Design review of a minibinder against a Prevotellaceae gliding motility protein

The starting design is a three-helix minibinder of 77 residues, set against the strands and adjoining loops of a gliding motility protein from Prevotellaceae.

Target sequence, possibly one domain of the protein: MRHLFILLLCLATFASCRHQPSAFAYRSTSVDGWEPGDTLHFHIDSIQESGNYMLTLGIRTSASTPYPFQTLWLVVQQKWYNPDTLRIDTVECRLTDEKGDIAGHGVSLYQFTQPFLTQHLQAGSSADFSIIHIMRREMLPGISSVGIKLQRQ

Starting design: QDDPELQILREAIQEARRGKLPPHLQKELDEALEKAQQPHSNPEEFRKAMEDLRRVMEKLRRFFDEEQDEDERERRQ

Predicted starting complex, target first:
Amino acid sequence: MRHLFILLLCLATFASCRHQPSAFAYRSTSVDGWEPGDTLHFHIDSIQESGNYMLTLGIRTSASTPYPFQTLWLVVQQKWYNPDTLRIDTVECRLTDEKGDIAGHGVSLYQFTQPFLTQHLQAGSSADFSIIHIMRREMLPGISSVGIKLQRQ
Amino acid sequence: QDDPELQILREAIQEARRGKLPPHLQKELDEALEKAQQPHSNPEEFRKAMEDLRRVMEKLRRFFDEEQDEDERERRQ
């Protein structure tokens, strides 16, 4: 009886970790700089609850290698499965406040967020996301990592 | 696999944002981009949209090649 309860509690905890779509998943860029051909890939595990989700980009910059621009332009490709759909969005990420100062906070990294889409997702769907930058400077310095968060509304 | 399609899309978006095209080429590019970026539940429709975008990009390349040749000829005179 007690061991079954403990097992069920562990399974519930594990399921709660899987349901944590509100946390960012990050991918690092190359230490030499981020090229447009260096596609960042993310896998989204099967959605547990149908509903509307807000999609947010996370951007981490380096304090030691300052990002030289006020904005970061990204293309986000979403390949969903069950049902199969494909969607591509161009997103402007603003990395400065209204005065032109760096808006992020941190000691060794600055973190920014950019909500960019609300969409309905079906329970049981999974996805592969691909992200590239489209800045005119191809070898892009100062971006340490890019993340994706899905948050049910 | 998604790399070639994303690279074509990147080049097209960058060109559309430069805003230096004749109006009719700008319209063709914008329409092809809109078609490529809408949701597709049919992979064949996406592939056709990307092929149309590639054709527009080739048309733009020829336009710029012709413009460059005219500029070079003028410099020699």

All structures and changes in binding described here are computed predictions, and none is confirmed by measurement.

Helix 1 supplies much of the interface. Binder L6 lies against target Q77 and I132, while binder L9, I13 and R17 meet target I88, I134 and W73, respectively. Binder R10 stretches across target P36, I132 and I134 and forms a salt bridge with target E138. Binder Q7 hydrogen-bonds to the backbone of target P36, and binder Q14 to that of target I134 and M135.

Further along the binder, Q37 rests on target I88 and hydrogen-bonds to target T90, H40 pairs backbone to backbone with target L86, and F46 covers target L86 and I88. Below, residues belong to the binder unless marked as the target's.

1. Q7→T in helix 1 with A36→Q in helix 2 is disfavored by the calculation relative to the starting design. Threonine may be too short to reach the backbone of target P36 as Q7 does, and glutamine adds bulk where A36 grazes target I88. The candidate cannot be placed reliably, so neither explanation can be checked.

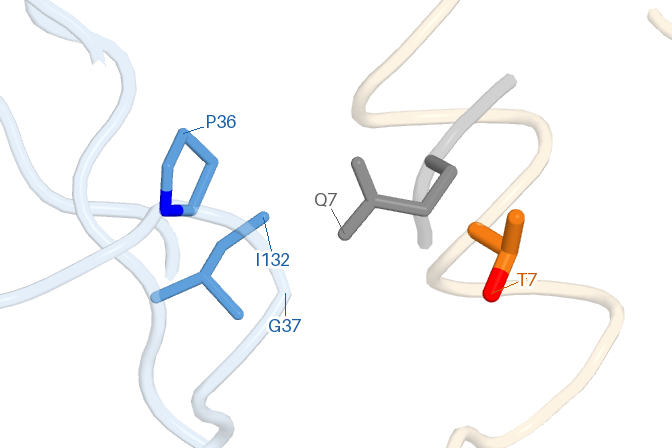
Q7→T near target P36, G37 and I132, with the old side chain in gray, the new one in orange and target residues in blue. Each close-up shows one of several predicted models, with close polar atoms joined by dashes; a bond that most other predictions lack is treated as absent in the text.

2. R17→F in helix 1 is strongly disfavored. Arginine lies against target W73, and although phenylalanine could in principle stack on that ring, no dependable binding arrangement emerges. A rigid ring may fit poorly where a flexible chain can adjust.

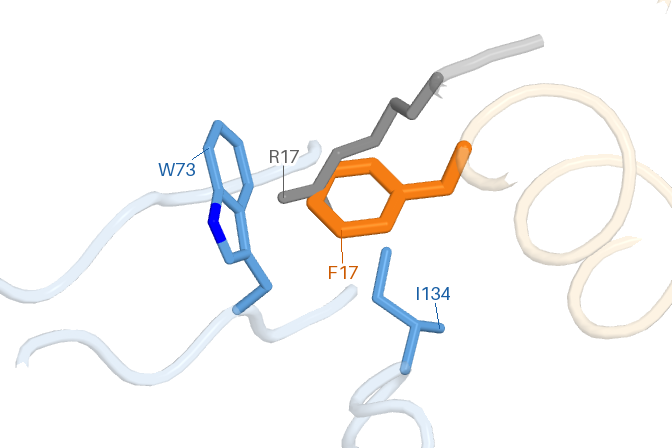
R17→F beside target W73 and I134.

3. R17→S comes out about level with the running best, which remains the starting design. Serine gives up the packing on target W73 without finding a lasting partner, and the binder sits differently. This suggests that phenylalanine's penalty involves more than the loss of arginine.

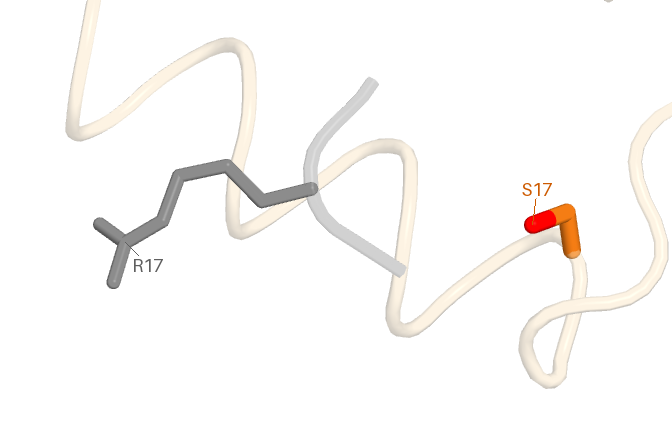
R17→S, with the old binder superimposed on the new pose and no target residue near enough to draw.

4. L6→V with the loop mutation P39→D is strongly disfavored. Valine shortens the side chain that meets target Q77 and I132, while aspartate replaces a rigid proline at the fringe of target L86 and R87 with a charge. Either could be responsible, as the candidate's placement is uncertain.

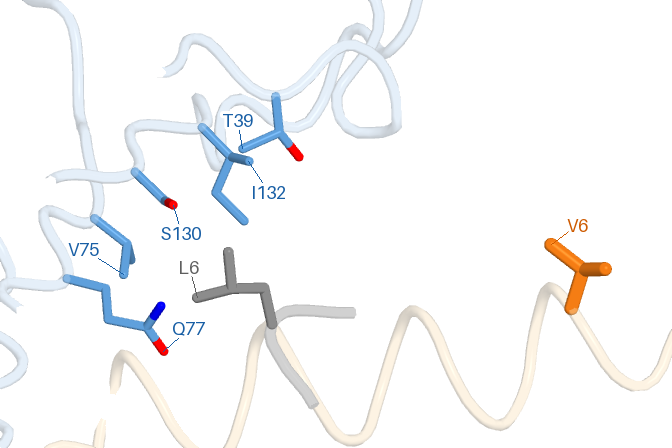
L6→V overlaid on the earlier pose, among target T39, V75, Q77, S130 and I132.

5. The calculation is next given L6→R alone, and disfavors it. No trustworthy model shows what replaces leucine's packing on target Q77 and I132, but a charged group plausibly suits this partly nonpolar patch poorly.

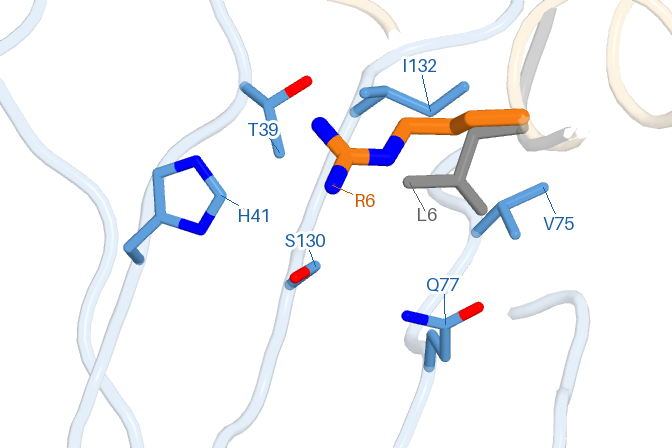
L6→R overlaid on the earlier pose, with target T39, H41, V75, Q77, S130 and I132.

6. D2→V with D30→Q is favored, and both mutations enter the running best. In the N-terminal loop, aspartate only brushes target T39, whereas valine settles against target G37, whose lack of a side chain allows a close approach. Position 30 in helix 2 has no persistent target contact in either form. The new packing is a likely contributor, though the mutations are not tested separately.

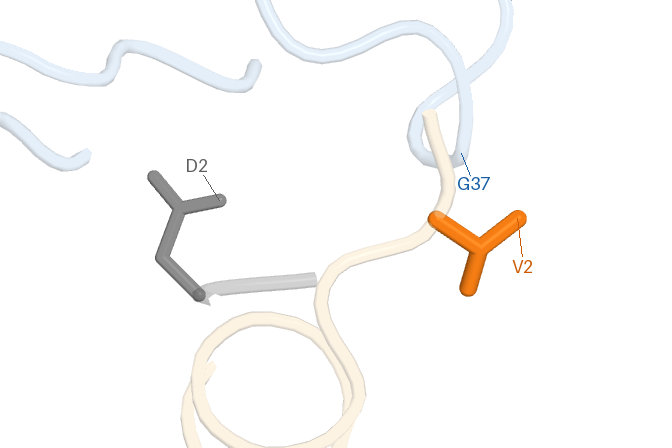
D2→V beside target G37, with the old binder superimposed on the new pose.

7. L9→I in helix 1 is favored by the calculation and carried forward. Leucine contacts target I88, and isoleucine keeps that contact while also reaching target V75. Since the two side chains are equal in size, the gain probably reflects a better shape for this hydrophobic strand surface.

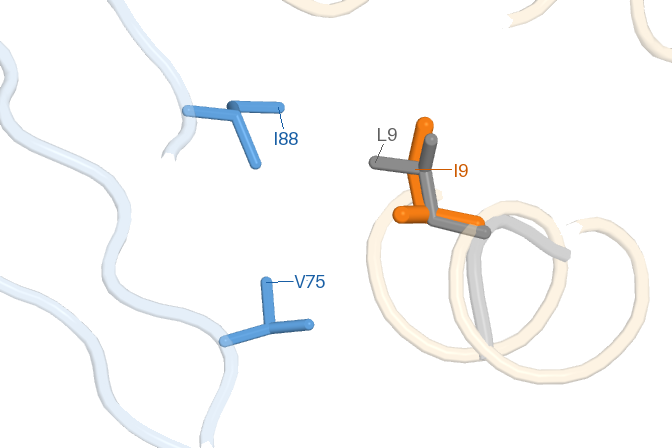
L9→I with target V75 and I88.

8. Q7→F with P39→F is strongly disfavored. F39 leans on target R87, as proline does in the running best. F7 cannot make glutamine's hydrogen bond to the backbone of target P36 and finds no stable substitute, and R10 loses its salt bridge to target E138. The visible losses lie in helix 1, but either mutation may contribute.

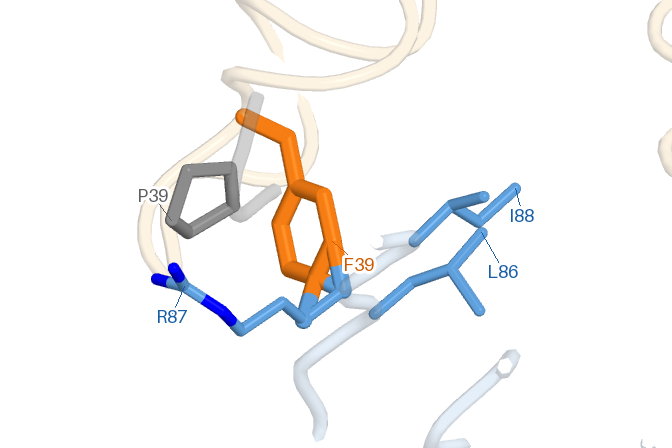
P39→F alongside target L86, R87 and I88.

9. Q37→K in helix 2 is favored and joins the running best. Lysine retains the packing on target I88 and the hydrogen bond to target T90, and its backbone now hydrogen-bonds to that of target I88. Because the added bond uses main-chain atoms, lysine may help by seating this part of the binder better against the strand.

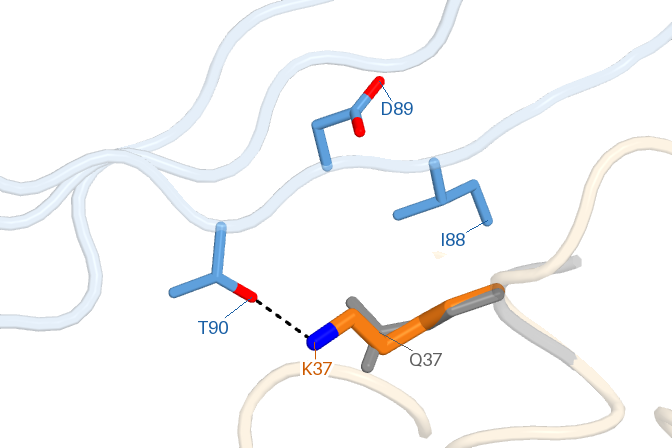
Q37→K next to target I88, D89 and T90.

10. K37→E with Q38→L proves strongly disfavored. Glutamate still hydrogen-bonds to target T90 but loses both the packing and the backbone bond with target I88. Position 38 stays peripheral, skimming target L86 and R87 before and only target L86 after. A shorter, negatively charged residue at 37 is the likelier cause, although it is not isolated.

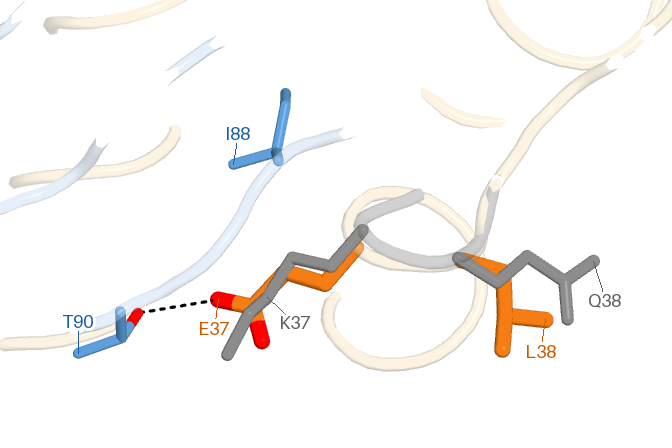
K37→E and Q38→L with target I88 and T90.

11. The candidate combining R10→T, K37→Y, P39→Q and F46→W is strongly disfavored and has no reliable docked position. It removes the long arginine spanning target P36, I132 and I134 and the proline against target R87. It also enlarges two side chains that share target I88, possibly crowding them. The individual effects cannot be separated.

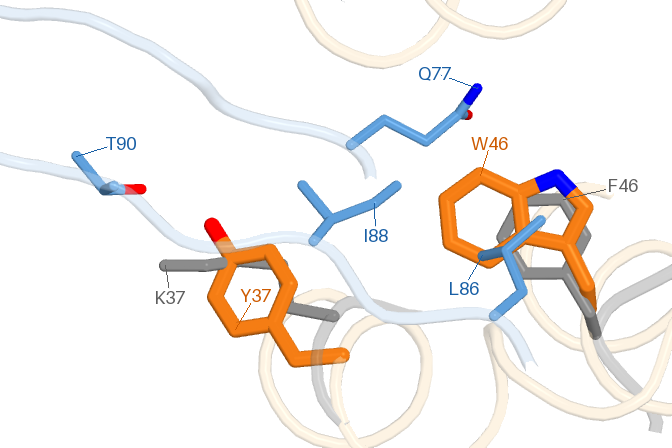
K37→Y and F46→W overlaid on the earlier pose, with target Q77, L86, I88 and T90.

12. Together, Q1→H, I13→V, K37→Q and H40→N are strongly disfavored. V13 still meets target I134, but positions 1, 37 and 40 lose backbone hydrogen bonds to target T39, I88 and L86, respectively. V2, Q7 and P39 also lose their hold on target G37, P36 and R87. In exchange, S41 pairs with the backbone of target L86, P43 meets target D84, and I9 regains a lapsed contact with target V75. This rearrangement apparently does not repay the losses.

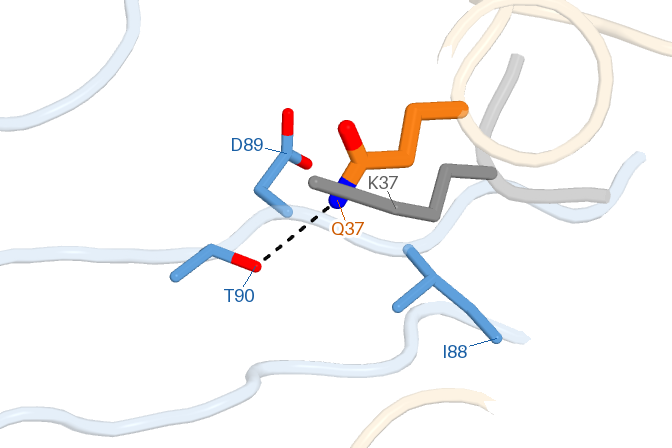
K37→Q near target I88, D89 and T90.

13. V2→Y, I13→L, H40→S and F46→L make a strongly disfavored candidate. All four original residues engage the target, at its G37, I134, L86 and I88. Reshaping so many contacts may spoil the fit even where hydrophobic character is kept, but the modelled complex is too uncertain to identify a cause.

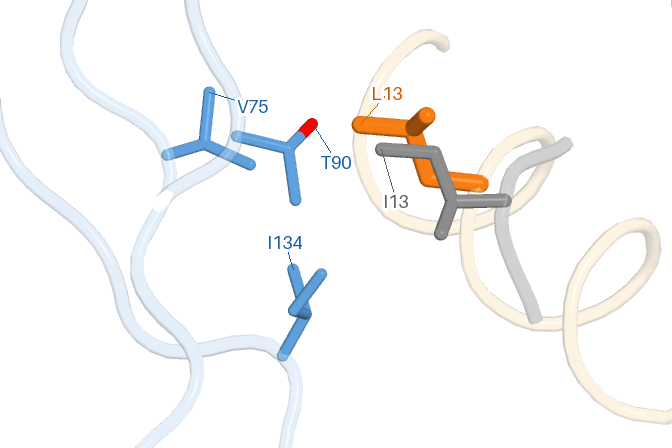
I13→L among target V75, T90 and I134.

14. D3→T alone is strongly disfavored. Aspartate lightly touches target T39 and Q77, and threonine is similarly loose against target T39 and H41. Nearby, V2 leaves target G37 while L6 gains target S130. Losing the charge or adding a branched side chain may reposition the N-terminal loop, but these modest shifts do not explain so large a penalty.

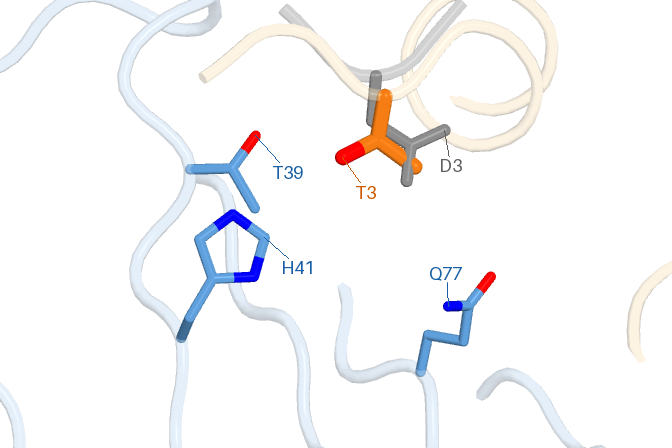
D3→T with target T39, H41 and Q77.

15. D3→E, Q14→L, S41→T and D71→F are favored as a group, and all pass into the running best. Glutamate keeps the negative charge and reaches further, turning a marginal contact into packing on target T39 and H41. L14 gives up the hydrogen bond to the backbone of target I134 and only skims that loop. Position 41 remains at the edge of target D84 and T85, and position 71 still has no regular partner. R10 trades its salt bridge with target E138 for a hydrogen bond to the backbone of target M135. E3 offers the clearest rationale, but no single mutation can be credited.

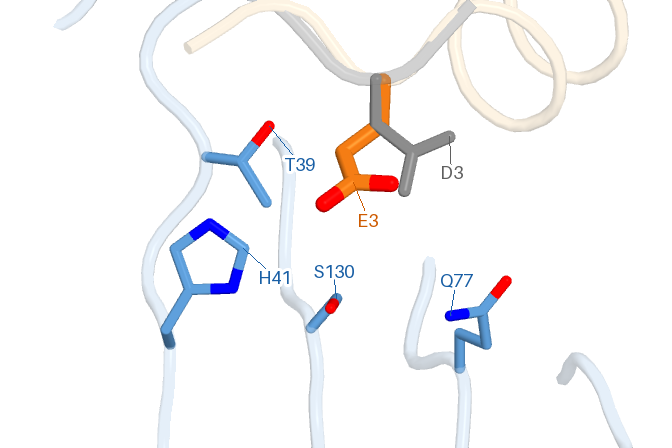
D3→E among target T39, H41, Q77 and S130.

16. F64→A with R73→E is neither favored nor disfavored, and the pair is not kept. Both positions lie in helix 3 and lack sustained target contact before and after, which fits the neutral result.

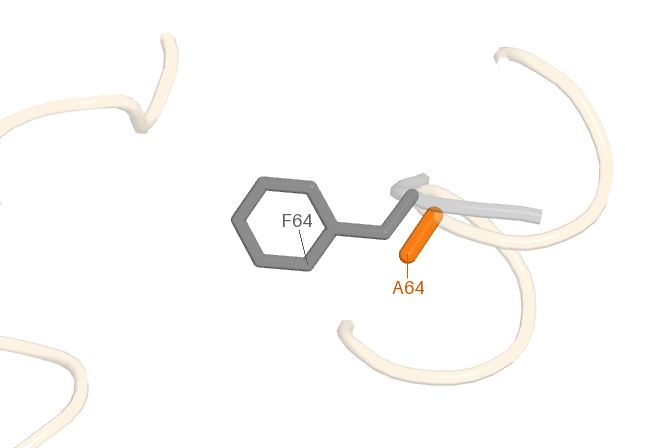
F64→A, with no target residue close enough to appear.

17. A36→V with E70→D leaves the prediction about unchanged, so the running best stands. Valine, like alanine, only grazes target I88, and position 70 stays out of the interface. R10 gains a hydrogen bond to the backbone of target H133, while I9's packing and K37's backbone bond with target I88 disappear. These changes may offset each other.

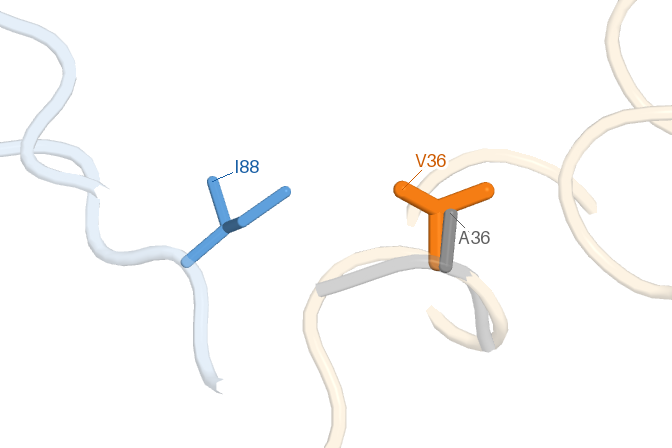
A36→V beside target I88.

18. E44→A in helix 3 is essentially neutral in the calculation and is not adopted. Neither side chain holds a contact with the target, so removing the charge appears to matter little.

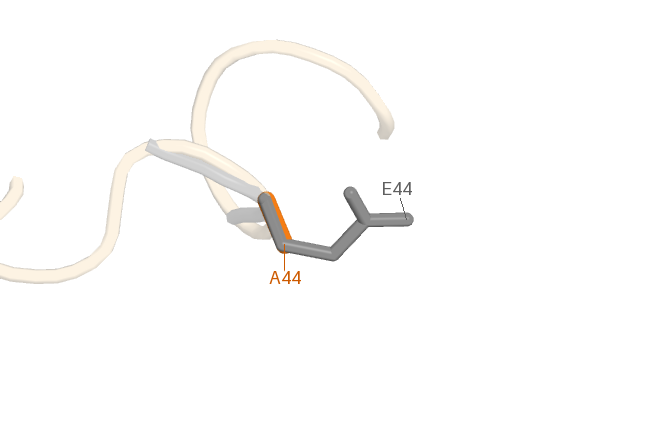
E44→A, with no target residue within drawing range.

The best design overall is candidate 15, which the calculation strongly favors over the start and models with a confident interface. It carries D2→V, D3→E, L9→I, Q14→L, D30→Q, Q37→K, S41→T and D71→F.

Final design: QVEPELQIIREAILEARRGKLPPHLQKELQEALEKAKQPHTNPEEFRKAMEDLRRVMEKLRRFFDEEQDEFERERRQ

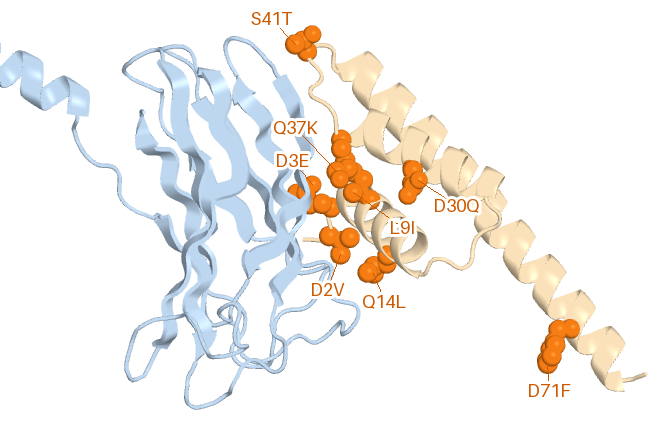
The whole final complex, with the target in pale blue, the binder in pale orange and side chains that differ from the start as orange spheres.

The predictions favor a binder that covers the target's hydrophobic surface with closely fitted nonpolar side chains: L6 on target I132, I9 on target I88, I13 on target I134, and F46 on target L86 and I88. Around these, the favored design uses long polar side chains, with Q7 and R10 bonding to the backbones of target P36 and M135, and an acidic E3 reaching target T39 and H41. K37 and H40 pair with the strand backbone at target I88 and L86, and P39 rests between them on target R87. Isoleucine at 9 and lysine at 37 have the clearest support, since each is favored as a single mutation.

The predictions argue against threonine at 3, arginine at 6 and phenylalanine at 17, although serine is tolerated at 17 in a different pose. Combined mutations suggest, less directly, avoiding glutamate at 37, replacement of Q7, and changes to several central contacts at once. The salt bridge to target E138 and the Q14 hydrogen bond appear dispensable, and positions 44, 64, 70 and 73 accept the substitutions tried with little change in predicted binding.